# Nanobody swaps against a DUF2470 domain-containing protein

The target is a DUF2470 domain-containing protein from Chloroflexota, possibly a single domain of it: MEDIISMADMALVFEVTDALGIDRELVRVELTKEDPGSVARGPEGMVEIVLPLTVPVESWLPKLKERLEVMGFGVGEPSQ

The starting nanobody, numbered sequentially along its chain, was: QVKLEESGGGLVQAGGSLRLSCAASGRTDSLENMGWFRQTPGKERELVAAINWSDGSTHYADSVKGRFTISRDNAKSTVYLQMNSLKPEDTAVYYCAALLYYDNNSYWGPGTQVTVSS

Predicted structure:
């Protein structure tokens, strides 16, 4: 397994974040993979992602999508 | 680690209102986000509204903006969805969902049926 993200990994992440309408400049993926992976809301609307090491990124993408959706990404601008 | 139970669904005429509740039990001290999703047969589940548990910020699907309001009661670990000006296209099973800090899983309730007659 590779500890460092690849261009292919980034393309897979962007497929999910693009589909949810998240600007690519707001998507930050840590260079080094770490289990079990994580998704967090960072400052100024950033999305901070750590990809998992021992699970293929393709297999993890559904969890990424679900977490982003429940965090409210992919809906219009925040109200209130 | 958290159990979710929805309530408040039912049958209502178009133009009417319903209020859904979702009570969380278990590891509620770790709540990060809660939200409402809905699903009709043969379609993918869609986000309706979400609320961040720490700062209370909210997000709504375009199709429900101005009609639905998500809110929370931190002391009861409960999220609400006030649904006003209901339309037949709002007919769906509504699911409550939650995220916890330090947990990669998402948690889901069993769902509650909302039926809006024309």
């Amino acid at each position: 397994m590779e500890d460092i993200i690849s261009m292919a990994d980034m393309a897979l992440v962007f497929e999910v974040t693009d589909a949810l309408g998240i600007d690519r400049e707001l998507v930050r993926v840590e260079l080094t993979k770490e289990d079990p992976g994580s998704v967090a809301r960072g400052p100024e609307g950033m999305v901070e992602i750590v990809l998992p090491l021992t699970v293929p990124v393709e297999s993890w993408l559904p969890k990424l999508k679900e977490r982003l959706e429940v965090m409210g990404f992919g809906v219009g601008e925040p109200s209130q | 680690q958290v159990k979710l139970e929805e309530s408040g669904g039912g049958l209502v005429q178009a133009g009417g209102s319903l209020r859904l509740s979702c009570a969380a039990s278990g590891r509620t001290d770790s709540l990060e986000n809660m939200g409402w999703f809905r699903q009709t047969p043969g379609k993918e589940r869609e986000l309706v509204a979400a609320i961040n548990w720490s700062d209370g910020s909210t997000h709504y699907a375009d199709s429900v903006k101005g009609r639905f309001t998500i809110s929370r009661d931190n002391a009861k670990s409960t999220v609400y969805l006030q649904m006003n000006s209901l339309k037949p296209e709002d007919t769906a099973v509504y699911y409550c969902a939650a995220l916890l800090y330090y947990d990669n899983n998402s948690y889901w309730g069993p769902g509650t049926q909302v039926t809006v007659s024309s």

All structures here were predicted, and every binding outcome comes from scoring their interfaces rather than from measurement.

## The surface facing target Arg67 and Val70

The Leu99Lys + Leu100Lys mutant, altered in the binder's CDR3, scored far below the starting sequence. Leu99 had rested against target Arg67 and Val70, while Leu100 only grazed Arg67. With the lysines present, the nanobody could not be placed reliably on the target. Positive charges beside an arginine and a nonpolar valine were plausibly a poor match, although the harm could not be assigned to either swap alone.

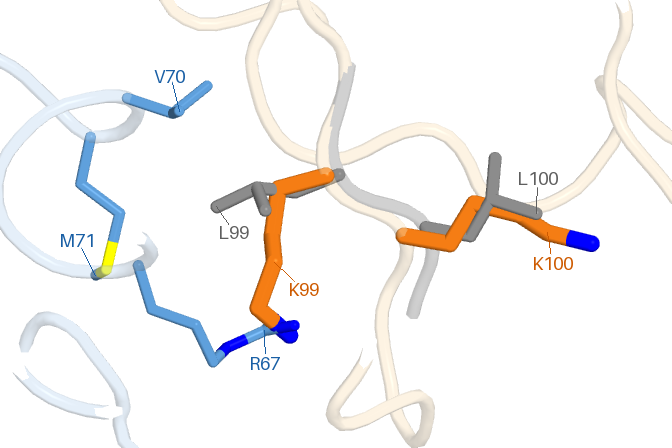
Leu99Lys + Leu100Lys, laid onto the parent's pose near target Arg67, Val70 and Met71, with old side chains gray, new ones orange and target residues blue. Throughout, dashed lines are the polar contacts of just the one model drawn; a bond that most other predictions lack is treated as absent in the text.

Glu32Asp + Leu100Ser was inferior by the score to the parent sequence, still the starting design. Glu32, in CDR1, had formed a salt bridge with target Arg67, and the mutant yielded no trustworthy binding geometry. Aspartate keeps the charge but is one methylene shorter, so it may have failed to reach. The accompanying loss of a leucine from CDR3 could also have mattered.

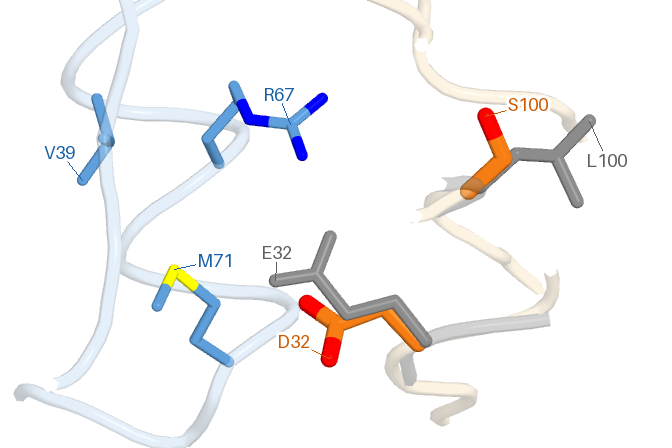
Glu32Asp + Leu100Ser, overlaid on the parent's pose, with target Val39, Arg67 and Met71.

Gly35Arg + Asn105Arg was predicted to be strongly deleterious. Binder Gly35, in CDR1, had lain just within reach of target Val70, and Asn105, in CDR3, had hydrogen-bonded to target Lys63. The mutant's placement was uncertain. One arginine probably demanded room that glycine had left free, and the other would have brought positive charge toward a lysine; either could have been responsible.

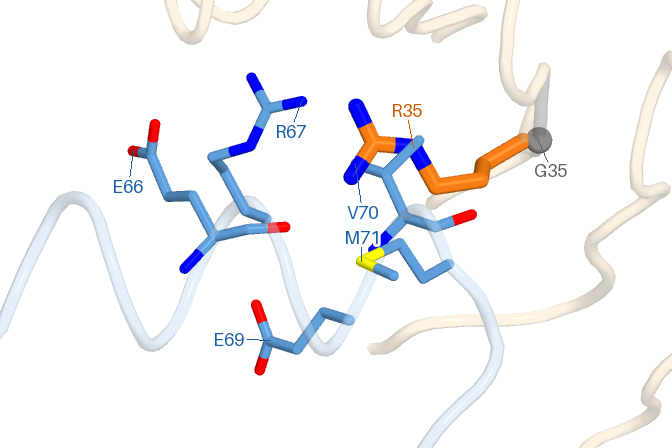
Gly35Arg, superimposed on the parent's pose, beside target Glu66, Arg67, Glu69, Val70 and Met71.

Ala50Ile, in CDR2, scored below the parent sequence. The alanine had lightly brushed target Glu69, Val70, Met71 and Gly72, where a helix gives way to a loop. Isoleucine might have filled out that contact, but no dependable complex emerged, suggesting too little space for a larger, branched side chain.

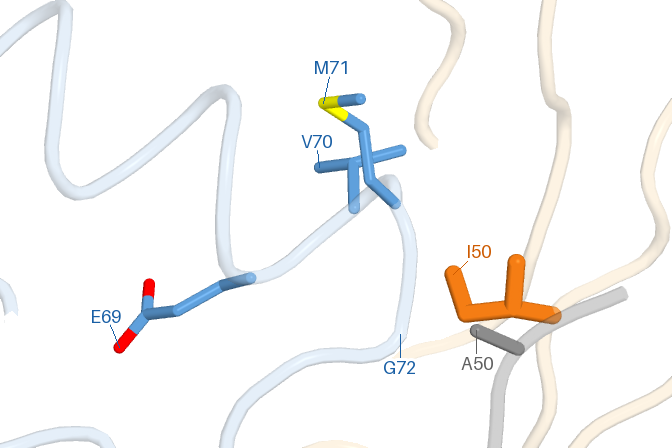
Ala50Ile with target Glu69, Val70, Met71 and Gly72.

## CDR1 and its surroundings

Asp29Phe, in CDR1, was predicted to be beneficial, and this mutant became the parent sequence. Neither the aspartate nor the phenylalanine touched the target consistently. Elsewhere, binder Leu100 gained a backbone hydrogen bond to target Arg67. The swap may have acted indirectly through the arrangement of the loops, but its own contacts did not explain the gain.

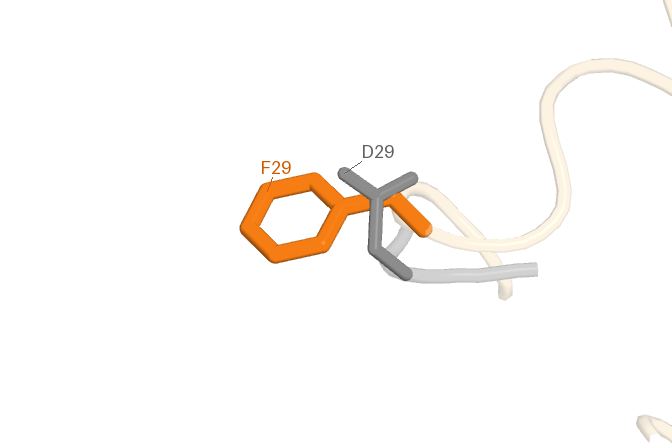
Asp29Phe, with no target residue near enough to be drawn.

Asn33Asp + Ser57Thr scored far below the new parent sequence. Asn33, in CDR1, had lain against target Val70 and Met71, whereas Ser57, in CDR2, had at most skimmed target Gln80. The mutant had no well-defined position on the target. Burying a carboxylate against nonpolar residues is costly, which made Asp33 a reasonable suspect, though it was not tested alone.

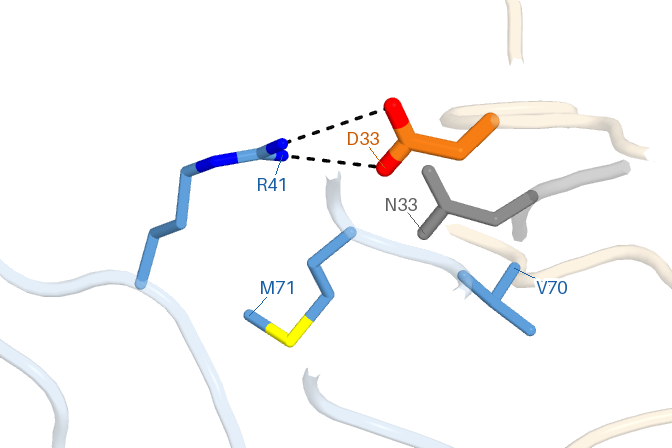
Asn33Asp beside target Arg41, Val70 and Met71.

By the score, Asn33Ile was also greatly inferior to the parent sequence. A hydrophobic residue might have seemed suited to target Val70 and Met71, yet the modelled complex became unreliable. Polarity alone therefore could not account for both results at this position. Asparagine's particular shape and neutral amide may have been needed to fit the site or support the binder's loop.

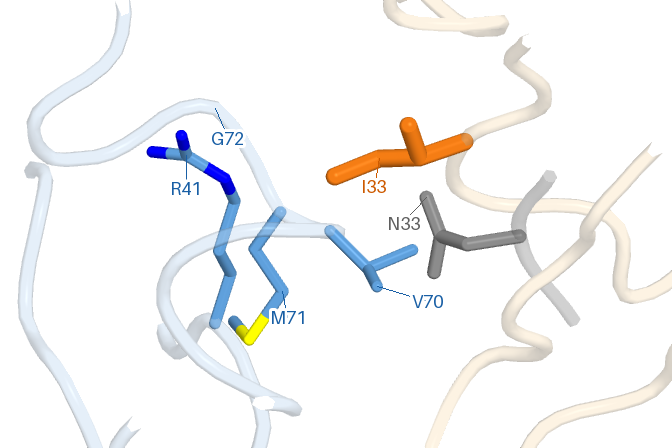
Asn33Ile among target Arg41, Val70, Met71 and Gly72.

## CDR3 near target Trp60 and Lys63, and the edge of CDR2

Asn104Asp + Ser106Ala, both in CDR3, scored above the parent sequence and was carried forward. Asn104 had rested on Pro36 in a target loop. Asp104 kept that contact and also engaged the target helix, hydrogen-bonding to Trp60 and forming a salt bridge as it lay against Lys63. A carboxylate suits this pair because it can accept a hydrogen bond from the indole NH while balancing the lysine's charge.

At binder position 106, serine's hydrogen bond to target Glu66 gave way to simple packing by alanine. Framework Trp108 now touched Glu66 and hydrogen-bonded to it, perhaps compensating for the lost hydroxyl. The gain belonged to the two swaps together.

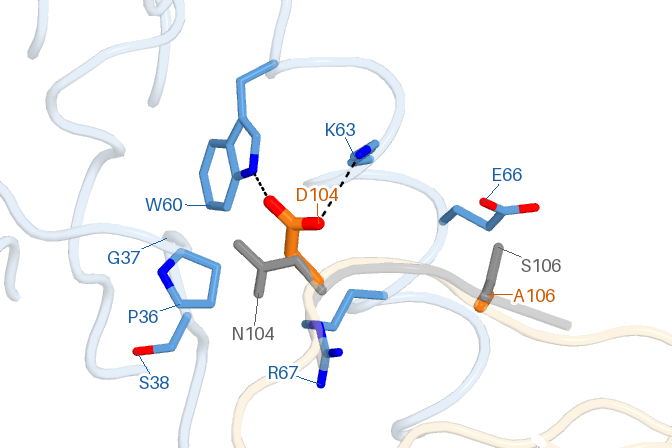
Asn104Asp + Ser106Ala with target Pro36, Gly37, Ser38, Trp60, Lys63, Glu66 and Arg67.

Ser57Ile, in CDR2, was superior by the score and joined Phe29, Asp104 and Ala106 in the parent sequence. Position 57 had no persistent contact with the target before or after the swap. Binder Asp104, however, now packed against target Trp60 as well as hydrogen-bonding to it. A small shift in how the nanobody sat was possible, but the link to the isoleucine remained unexplained.

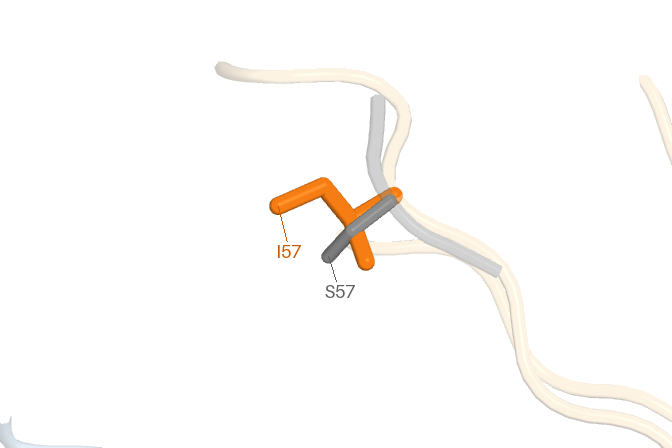
Ser57Ile, with no target residue close enough to appear.

The Asp104Ser mutant scored below this parent sequence. Serine offered a hydrogen bond to target Lys63 in place of the salt bridge and gave up the contacts with Pro36 and Trp60. In CDR2, Thr58 gained a backbone hydrogen bond with target Ser79, and His59 settled against target Pro78, but these did not make up the difference. The comparison suggested that aspartate itself was contributing to the predicted binding.

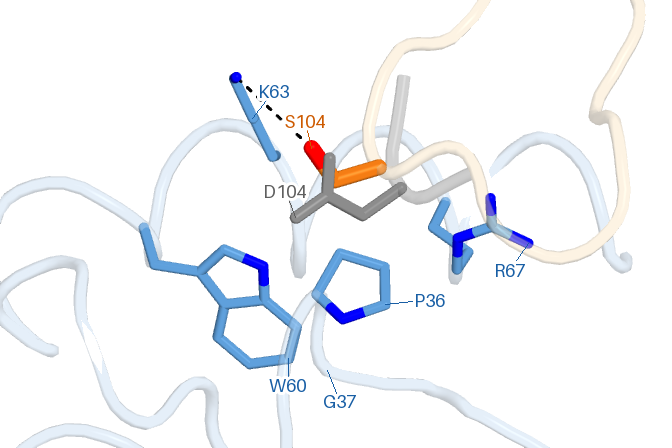
Asp104Ser near target Pro36, Gly37, Trp60, Lys63 and Arg67.

Asp104Tyr was predicted to be highly deleterious. An aromatic ring could in principle have stacked on target Pro36 or Trp60, but the mutant could not be positioned with any certainty. Tyrosine removed the charge that had paired with Lys63 and was probably too bulky for the space between the target's loop and helix.

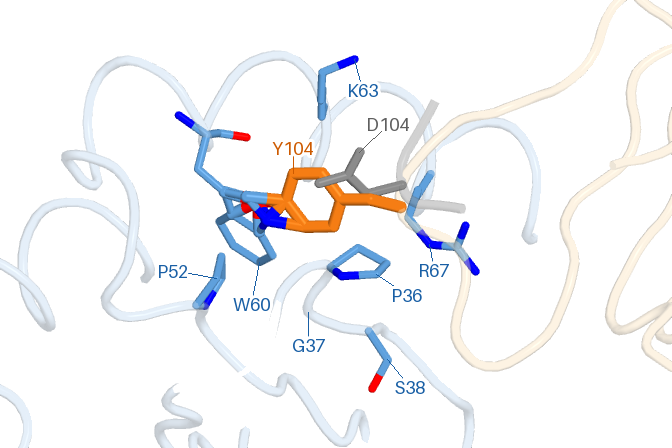
Asp104Tyr with target Pro36, Gly37, Ser38, Pro52, Trp60, Lys63 and Arg67.

Asp104Gln likewise scored far below the parent sequence. Glutamine still lay against target Pro36, Trp60 and Lys63, but made neither the hydrogen bond nor the salt bridge. Filling the site was evidently not enough. Of the residues tried here, the short polar ones appeared to be tolerated better than the larger ones, and only aspartate satisfied both the tryptophan and the lysine.

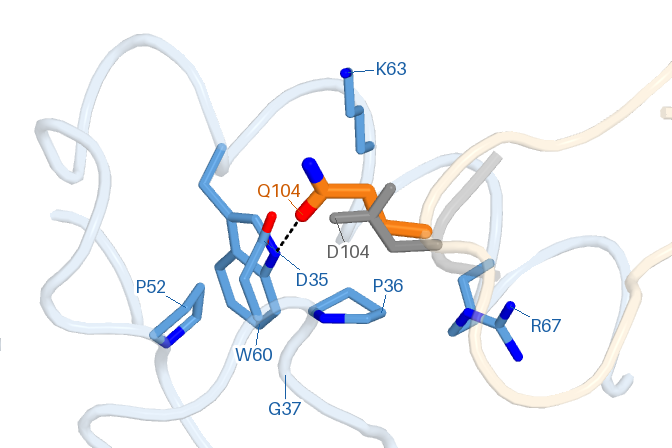
Asp104Gln with target Asp35, Pro36, Gly37, Pro52, Trp60, Lys63 and Arg67.

## CDR3 along the target helix

Leu99Ser was markedly inferior by the score. In the parent sequence, binder Leu99 covered target Arg67, Val70 and Met71; with serine, no credible docking arrangement was found. This single swap showed that position 99 was sensitive in its own right. Together with the earlier lysine mutant, it suggested a need for a sizeable nonpolar side chain over this patch.

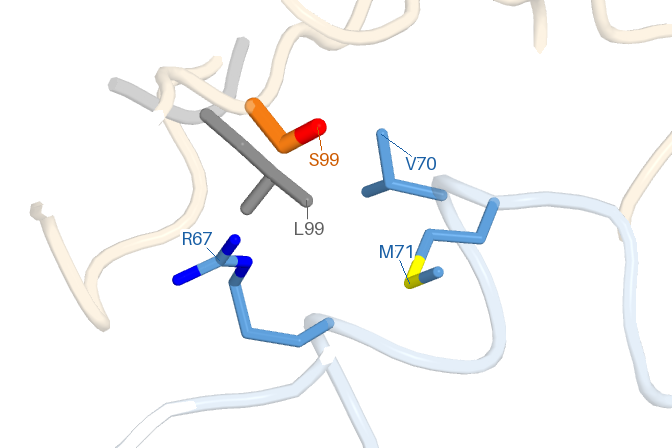
Leu99Ser facing target Arg67, Val70 and Met71.

The Ile57Asn + Asn105Asp mutant scored below the parent sequence. Binder Asp105 turned the hydrogen bond with target Lys63 into a salt bridge, and position 57 still made no lasting contact, but Asp104 lost its packing against target Trp60. That packing had first appeared with Ile57, so removing the isoleucine may have undone it. Alternatively, adjacent aspartates may have competed for the same lysine. An added salt bridge did not guarantee a better score.

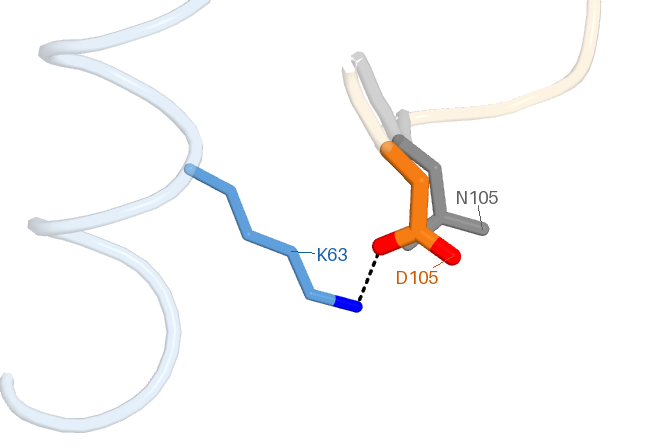
Asn105Asp beside target Lys63.

Tyr102Trp + Asp103Ser, both in CDR3, was predicted to be strongly deleterious. Tryptophan, like tyrosine, only skimmed target Pro36, and Ser103 preserved the backbone hydrogen bond to target Arg67. Binder Asp104 again lost its packing on Trp60. These modest changes did not fully explain so large a drop, although altered loop shape or the loss of negative charge near Arg67 may have contributed.

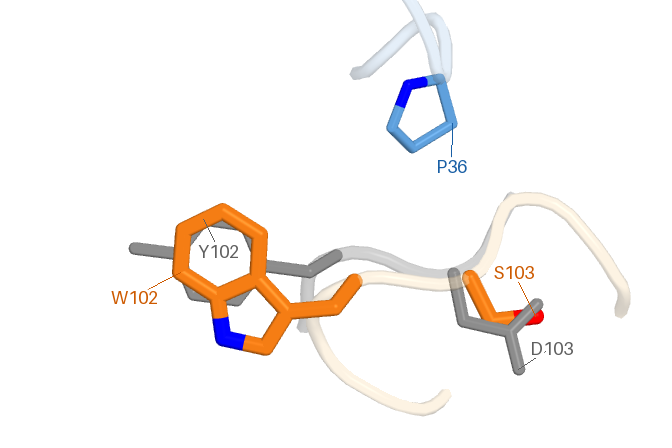
Tyr102Trp + Asp103Ser with target Pro36.

Ala106Lys scored far below the parent sequence. The binder's alanine had sat against target Glu66, so a lysine might have been expected to form a salt bridge. Instead, the prediction settled on no reliable complex. Serine and alanine had both been accommodated here, suggesting that size mattered more than complementary charge.

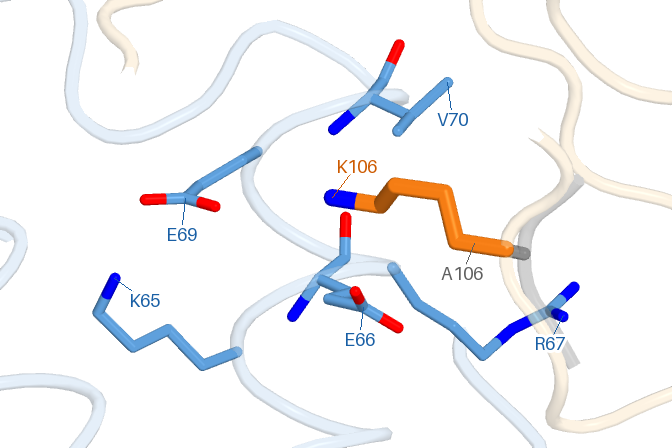
Ala106Lys, laid onto the parent's pose, near target Lys65, Glu66, Arg67, Glu69 and Val70.

## The whole interface

The best design carried Asp29Phe + Ser57Ile + Asn104Asp + Ser106Ala. It scored far above the starting nanobody, and its interface was predicted with moderate confidence.

Its sequence was: QVKLEESGGGLVQAGGSLRLSCAASGRTFSLENMGWFRQTPGKERELVAAINWSDGITHYADSVKGRFTISRDNAKSTVYLQMNSLKPEDTAVYYCAALLYYDDNAYWGPGTQVTVSS

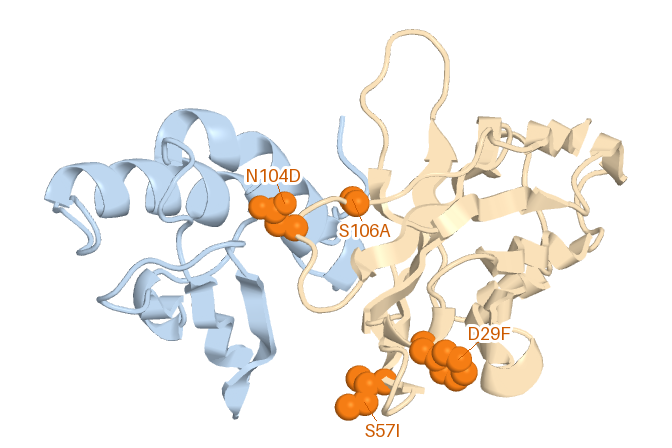
The final complex, with the target pale blue, the binder pale orange and the side chains that differ from the start as orange spheres.

The predictions favored a binder built around the target helix running from Trp60 to Met71. Target Val70 and Met71 called for close, uncharged cover, supplied by binder Leu99, Ala97, Asn33 and framework Phe37 and Trp108. Target Trp60 and Lys63 were best served by a short carboxylate at binder position 104, with neutral Asn105 alongside. Target Arg67 paired with binder Glu32 and the backbone of Asp103, while target Glu66 took a salt bridge from framework Arg45, a hydrogen bond from Trp108 and packing from Ala106. At the margin, binder Leu47 and His59 met the target around Gly72, and binder Asp62 remained close to the like charge of target Glu77, a pairing left untested.

The predictions also favored Phe29 and Ile57, though neither steadily touched the target. They argued against bulk at binder positions 50, 104 and 106, and probably 35, against a polar or charged replacement for Leu99, and against exchanging Asn33 merely to make that position more hydrophobic.